The target is a DUF2505 domain-containing protein from Pseudomonadota, possibly just one domain of it.

Target sequence: MTDAMLKRQERHEFSKPVGLVVACWTDEAFLAGMMEAQGSRDVSVTVERPEPGQIHVAITRQVPVKAPALIRSVIGSWLNLTQNDIWQQHADGSWTAVRNAKPKGLAAEGAAQITLAPSSDDATQCEAQISVSSRAPMVADMVEKLMLEDSTKLLLEEFAWIDTHG

Starting minibinder: SEEIERILEEAAEERRQRIRENDPEIVEEFAREHGLSLEEARRELFRQGEEAVEMDLAALAAELEEEERRRR

Structure prediction before any mutation:
Amino acid sequence: MTDAMLKRQERHEFSKPVGLVVACWTDEAFLAGMMEAQGSRDVSVTVERPEPGQIHVAITRQVPVKAPALIRSVIGSWLNLTQNDIWQQHADGSWTAVRNAKPKGLAAEGAAQITLAPSSDDATQCEAQISVSSRAPMVADMVEKLMLEDSTKLLLEEFAWIDTHG
Amino acid sequence: SEEIERILEEAAEERRQRIRENDPEIVEEFAREHGLSLEEARRELFRQGEEAVEMDLAALAAELEEEERRRR
């Protein structure tokens, strides 16, 4: 949507089969370790597999707020963030994920769409689009910037973490 | 609805408590940013914070009401 929405797109290639990339990206310990290493606290990750080819990841964590004093006085120095990723496998062997992230008590939303396509037996092409929007009138620009920066940082660290720890 | 009201009241209480407790480091930073004494900074930060809370809660209420309508 166009109401104060910010967008970013990233591309990355993993030197790993798509199944392994998804397994890493949906592993509870793998994700919690990465998020704690990146400065999140109180990280909780739950993974459910309701049917073959579908994986639901639910995450809660606190993210540090880098913002001016007034903003931190209002929303705090730590933002409680809830994230849900829904992964689906497709007939051609590719996977997609829809990510939704929402801060507690703020009129804001982050989303990402991730596509993983096998480029060979041992390589996977990733495309991701991130979008963030906020209706919080006092803090909209700062919250959008914070969430976009956090979402981008998270995505890039997921790339790096999977490359080195998968 | 009752759930929306509870969510808003919880959010309001958290924000107002935070403003009342204001971390001394946040107050000092605000004072420096605006060229105020610490006493002036506490008062102004509280005043601006209350305005921000009211505006943010109004936005949250609108979002929650819109979400509830979409579910019907």

Every structure and change in binding here is a computer prediction, with nothing measured in the lab.

True or false: editing the binder's isoleucine 26 to lysine strengthens binding.

Prediction: False; binding gets much weaker, and the starting design remains the incumbent, the best so far. Ile26, in binder helix 2, rests against target Ala69, Arg72 and Ser73. With lysine, no reliable complex emerges, perhaps because a greasy contact gives way to a positive charge beside Arg72.

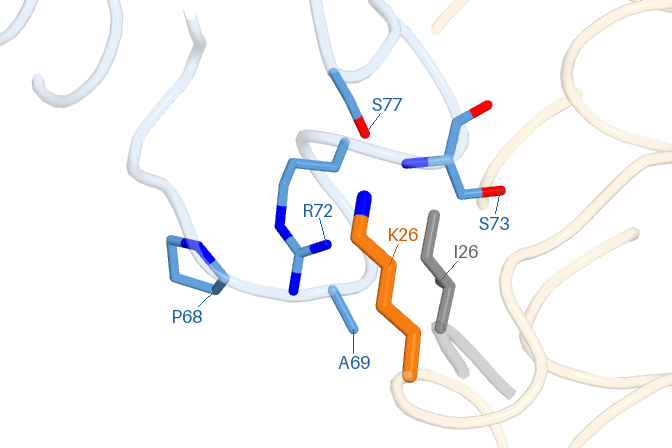
Isoleucine 26 to lysine, overlaid on the incumbent's pose near Ala69, Arg72 and Ser73, with the old side chain gray, the new orange and target residues blue. Each close-up shows one of several predicted models, with close polar atoms joined by dashes; the description keeps to bonds found in a majority of the models.

Would arginine 18 to tyrosine, with isoleucine 26 to serine, hurt how this binder sticks?

Prediction: Yes, badly, and the pair is dropped. Arg18, in helix 1, lies against target Ser73, Ile75 and Gly76 and hydrogen-bonds to the Val74 backbone. The variant cannot be placed with confidence, and either edit could be responsible.

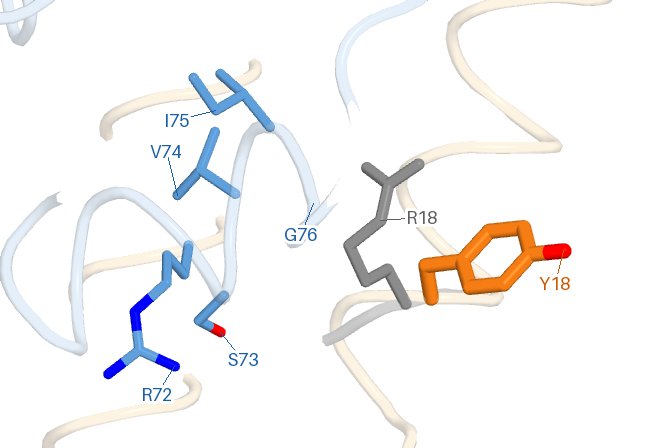
Arginine 18 to tyrosine, overlaid on the incumbent's pose beside target residues Arg72 to Gly76.

Is my colleague right that the arginine 18 to asparagine variant binds more poorly than the incumbent?

Prediction: No, it binds more strongly and becomes the incumbent. Asn18 gives up arginine's packing but keeps the hydrogen bond to target Val74. A short amide may make that bond with less flexibility to lose.

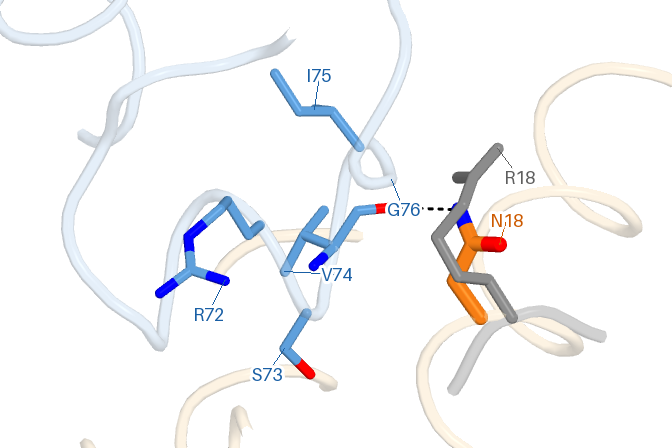
Arginine 18 to asparagine, near target Ser73, Val74 and Ile75.

Suppose I introduce asparagine 18 to arginine, phenylalanine 46 to histidine and methionine 55 to glutamate. What happens to binding?

Prediction: It stays about level, so Asn18 is kept. Arg18 recovers its old contacts. In helix 3, neither residue at 46 steadily touches the target, while Glu55 holds target Met138 but loses Pro137. The effects may offset one another.

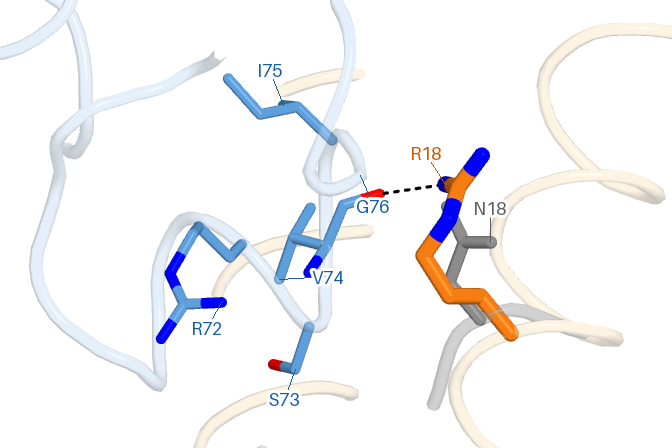
Asparagine 18 to arginine, alongside target Ser73 to Gly76.

True or false: glutamate 33 to valine, leucine 60 to phenylalanine and glutamate 63 to leucine together strengthen binding.

Prediction: False; binding falls sharply, and all are discarded. In the incumbent, Glu33 grazes target Pro68 and Ala69, Leu60 sits on target Gly105, and Glu63 forms a salt bridge with target Arg135. The variant has no dependable pose; the lost bridge and added bulk are both suspects.

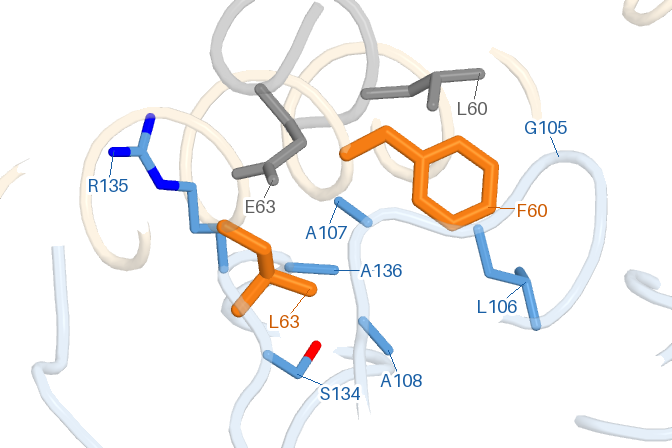
Leucine 60 to phenylalanine and glutamate 63 to leucine, overlaid on the incumbent's pose near target Gly105, Ala107 and Arg135.

Would valine 53 to glutamate, with leucine 60 to phenylalanine, hurt binding?

Prediction: Yes, severely, so the incumbent stands. Val53 normally meets target Val74, a poor neighbor for a charge, and Phe60 may crowd target Gly105. No convincing complex forms. Phe60 has now featured in two large losses, though never alone.

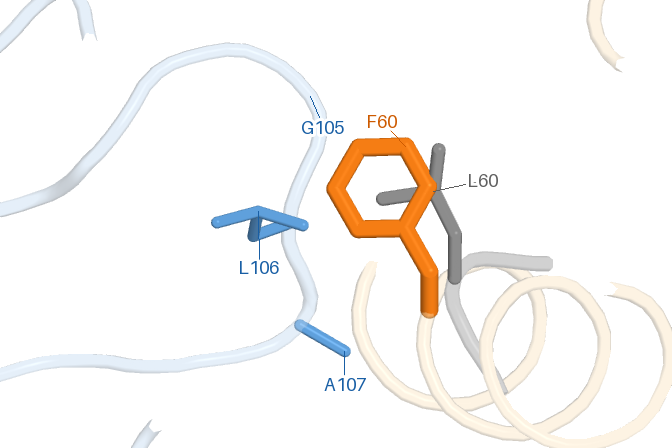
Leucine 60 to phenylalanine, overlaid on the incumbent's pose by target Gly105 to Ala107.

My colleague thinks alanine 52 to isoleucine weakens binding. Is that so?

Prediction: No, binding is comparable, and this step is not carried forward. Ala52 only brushes target Val74, whereas isoleucine reaches Leu70, Val74 and Met138. Binder Leu45, Val53 and Ala59 each lose a contact, which may cancel the gain.

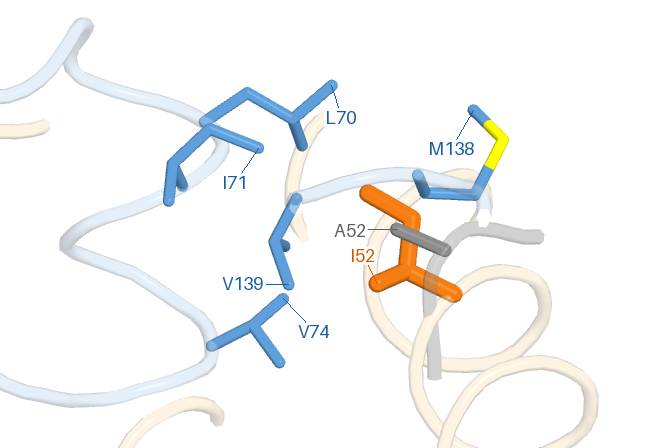
Alanine 52 to isoleucine, among target Leu70, Val74 and Met138.

If I change methionine 55 to aspartate, what happens to binding?

Prediction: It stays put, as does the incumbent. Aspartate touches target Pro137 and Met138 just as methionine does, suggesting that a long hydrophobic chain is dispensable here.

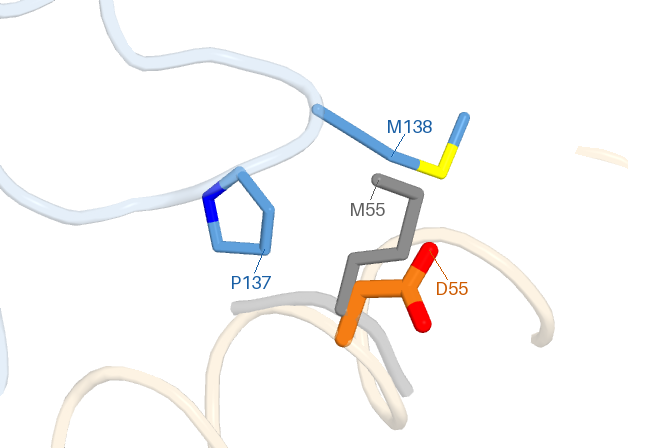
Methionine 55 to aspartate, next to target Pro137 and Met138.

True or false: glutamate 67 to glutamine strengthens binding.

Prediction: False; binding is essentially unchanged, and Glu67 stays. Glutamine forfeits a salt bridge with target Lys102, but one appears between binder Glu14 and target Lys104, possibly compensating.

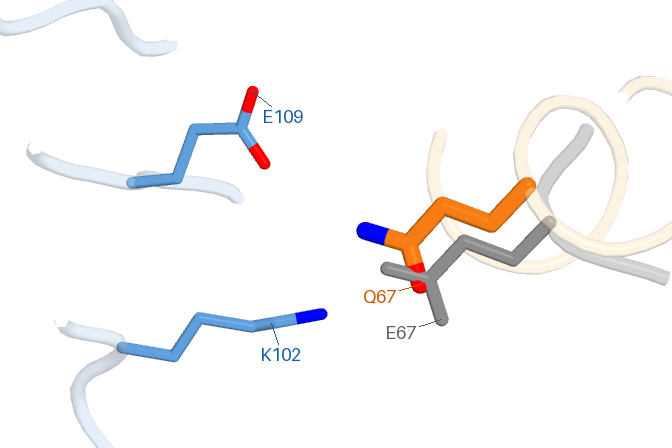
Glutamate 67 to glutamine, near target Lys102 and Glu109.

Would combining alanine 52 to isoleucine, methionine 55 to aspartate and aspartate 56 to asparagine hurt binding?

Prediction: No, it should help, and this becomes the incumbent. Ile52 nestles against target Leu70, Val74 and Val139, and Asp55 hydrogen-bonds to the target's Met138 backbone. Where Asp56 made only glancing contact, Asn56 bonds to the backbone of target Gly105 and Ala107, plausibly because an amide can donate hydrogen bonds as well as accept them. The first two edits are neutral singly, so the gain may come from Asn56 or from the combination.

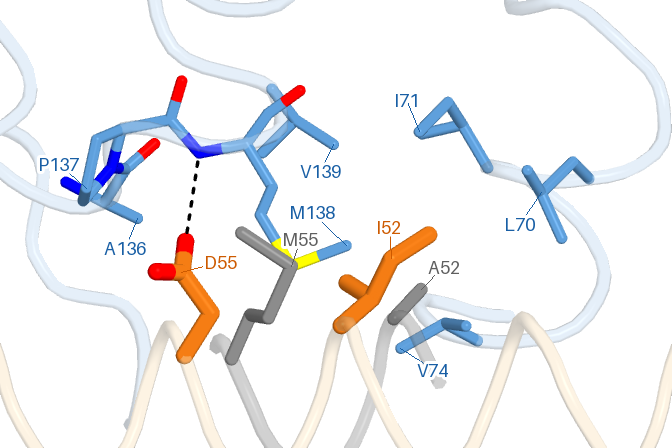
Methionine 55 to aspartate and alanine 52 to isoleucine, with target Leu70, Val74, Met138 and Val139.

Does the alanine 58 to arginine variant bind more poorly, as my colleague believes?

Prediction: No, it binds more strongly and takes over as incumbent. Neither side chain at this helix 3 position has a lasting contact with the target, so the contacts do not explain the gain.

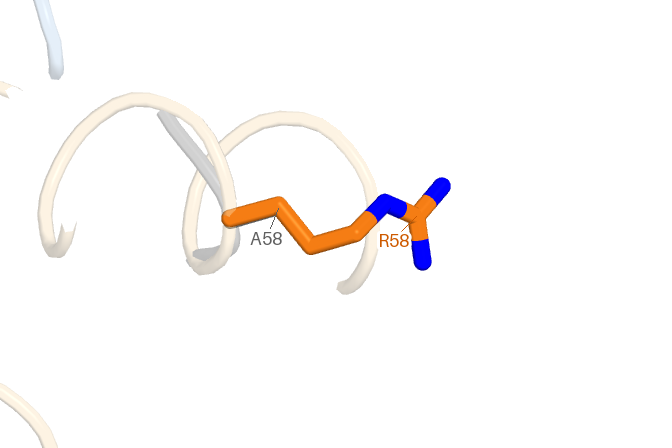
Alanine 58 to arginine, with no target residue near enough to draw.

What happens to binding with isoleucine 52 to valine, aspartate 55 to leucine and glutamate 63 to arginine?

Prediction: It decreases steeply, and none is kept. Val52 no longer reaches target Met138, though Leu55 still does. Arg63 trades a salt bridge with target Lys102 for contact with the like-charged Arg135, and binder Asn56 loses its bond to target Ala107. Any of these could contribute.

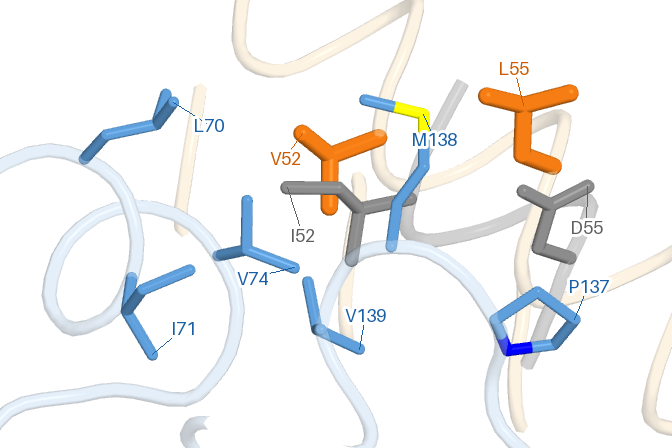
Isoleucine 52 to valine and aspartate 55 to leucine, near target Leu70, Val74 and Met138.

True or false: asparagine 18 to phenylalanine, leucine 45 to glutamate and glutamine 48 to asparagine together strengthen binding.

Prediction: False; binding is far weaker, and the incumbent holds. Asn18 now bonds to the backbone of target Val74 and Ile75, which phenylalanine's ring cannot do. Leu45 and Gln48 cover target Leu70, where a charge or shorter reach may fit poorly. With no trustworthy pose, the causes cannot be separated.

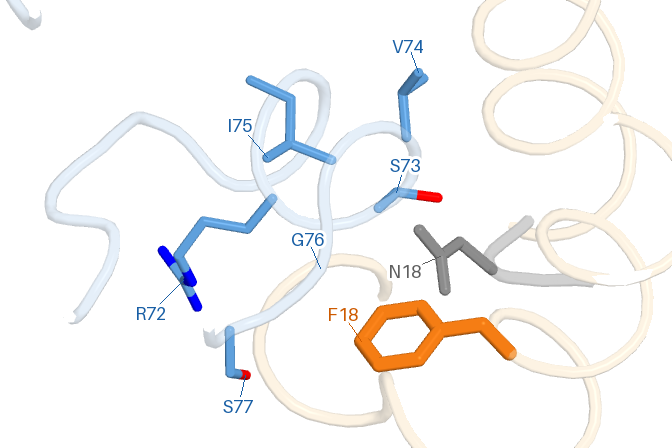
Asparagine 18 to phenylalanine, overlaid on the incumbent's pose beside target Val74 and Ile75.

Would asparagine 18 to leucine alone hurt binding?

Prediction: Yes, greatly, so Asn18 stays. Leucine is similar in size but cannot make those side-chain hydrogen bonds, and the pose becomes uncertain. Polar contact with this stretch of target backbone appears to matter more than hydrophobic bulk.

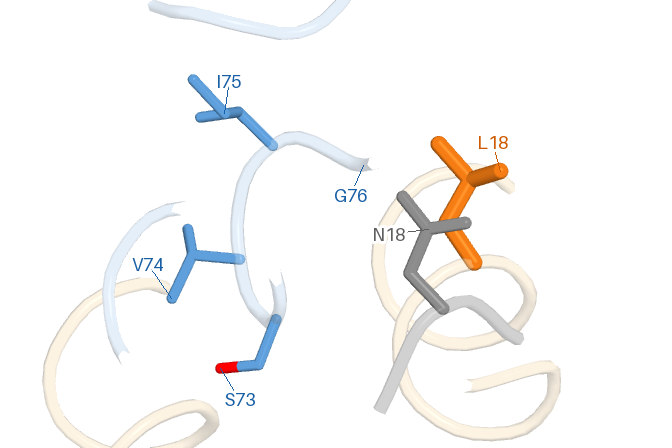
Asparagine 18 to leucine, by target Val74 and Ile75.

My colleague expects glutamate 14 to aspartate, with arginine 15 to threonine, to weaken binding. Do you agree?

Prediction: No, binding improves, making this the incumbent. In helix 1, Asp14 skims target Lys104 much as glutamate did. Thr15 keeps arginine's contact with target Val74 but loses its hydrogen bond to the Lys104 backbone. Removing a positive charge near that lysine might help, but neither edit is tested alone.

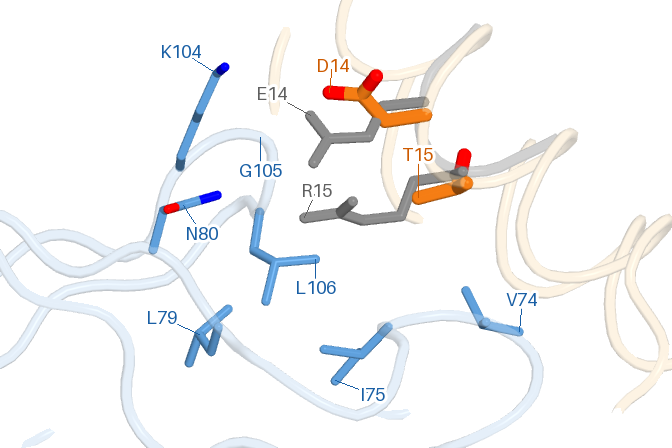
Arginine 15 to threonine and glutamate 14 to aspartate, near target Val74 and Lys104.

Suppose I introduce isoleucine 19 to leucine and glutamate 51 to alanine. How does binding respond?

Prediction: It hardly moves, and the incumbent remains. Leu19 shifts its packing from target Val74 to Ser73 while preserving the backbone-to-backbone hydrogen bond with Ser73. Ala51, like glutamate, touches target Met138.

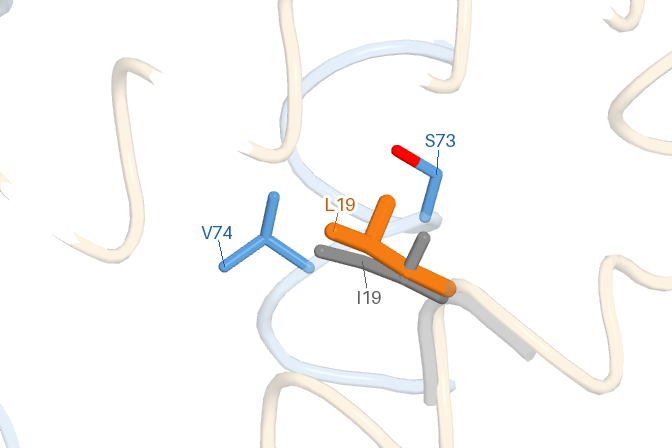
Isoleucine 19 to leucine, beside target Ser73 and Val74.

True or false: glutamate 29 to leucine strengthens binding.

Prediction: False; binding gets much weaker, and Glu29 stays. This helix 2 glutamate leans on target Ala69 and pairs with Arg72. Leucine yields no well-defined complex, probably because it cannot form that salt bridge.

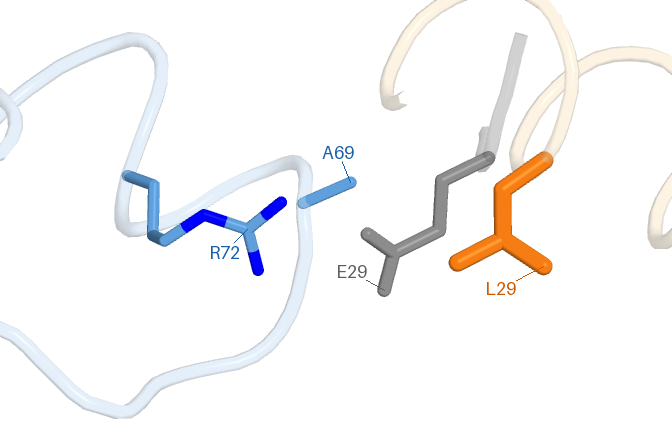
Glutamate 29 to leucine, overlaid on the incumbent's pose near target Ala69 and Arg72.

Would alanine 62 to tryptophan hurt binding?

Prediction: No, likely no real effect, and it is not adopted. Tryptophan lies against target Arg135, which alanine scarcely reaches, but the extra contact brings no evident benefit.

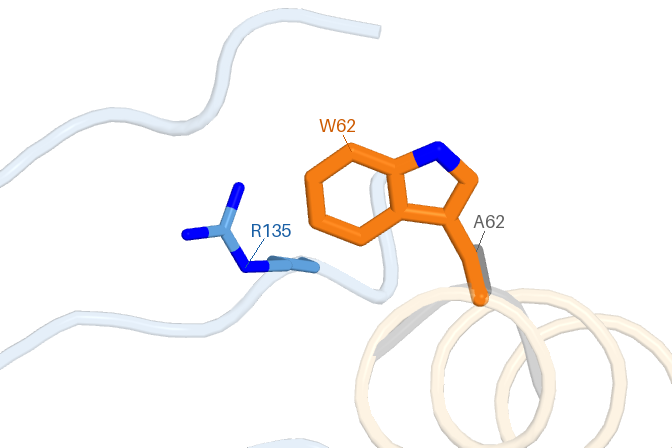
Alanine 62 to tryptophan, next to target Arg135.

The best design overall carries Asp14, Thr15, Asn18, Ile52, Asp55, Asn56 and Arg58. It has a confidently modelled interface and is predicted to bind far better than the start.

Final sequence: SEEIERILEEAAEDTRQNIRENDPEIVEEFAREHGLSLEEARRELFRQGEEIVEDNLRALAAELEEEERRRR

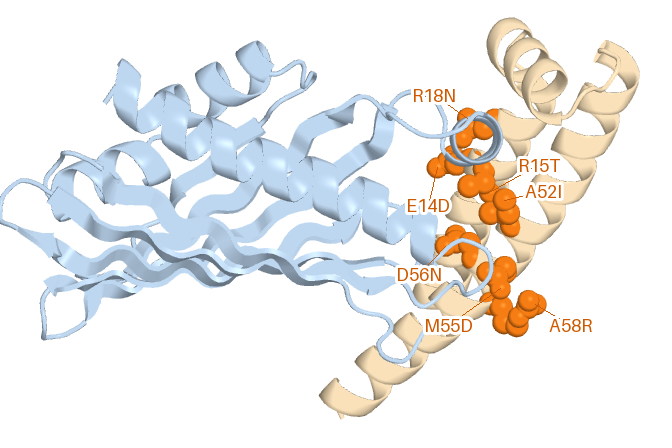
The final complex, with the target pale blue, the binder pale orange and side chains that differ from the start as orange spheres.

The predictions favor a binder that hydrogen-bonds to the target's exposed backbone: Asn18 to Val74 and Ile75, Asn56 to Gly105 and Ala107, and Asp55 to Met138. Around the target helix from Ala69 to Val74, they favor hydrophobic side chains at binder positions 26, 45 and 52, plus Glu29 facing target Arg72. Binder Glu66 and Glu67 pair with target Arg135 and Lys102, though the latter bridge seems dispensable. Asp14 with Thr15, and Arg58, are favored for less certain reasons.

The clearest things to avoid are lysine at binder position 26 and leucine at 18 or 29. Aromatic rings at 18 or 60, glutamate at 45 or 53, and replacing Glu63 are also suspect, but appear only alongside other edits.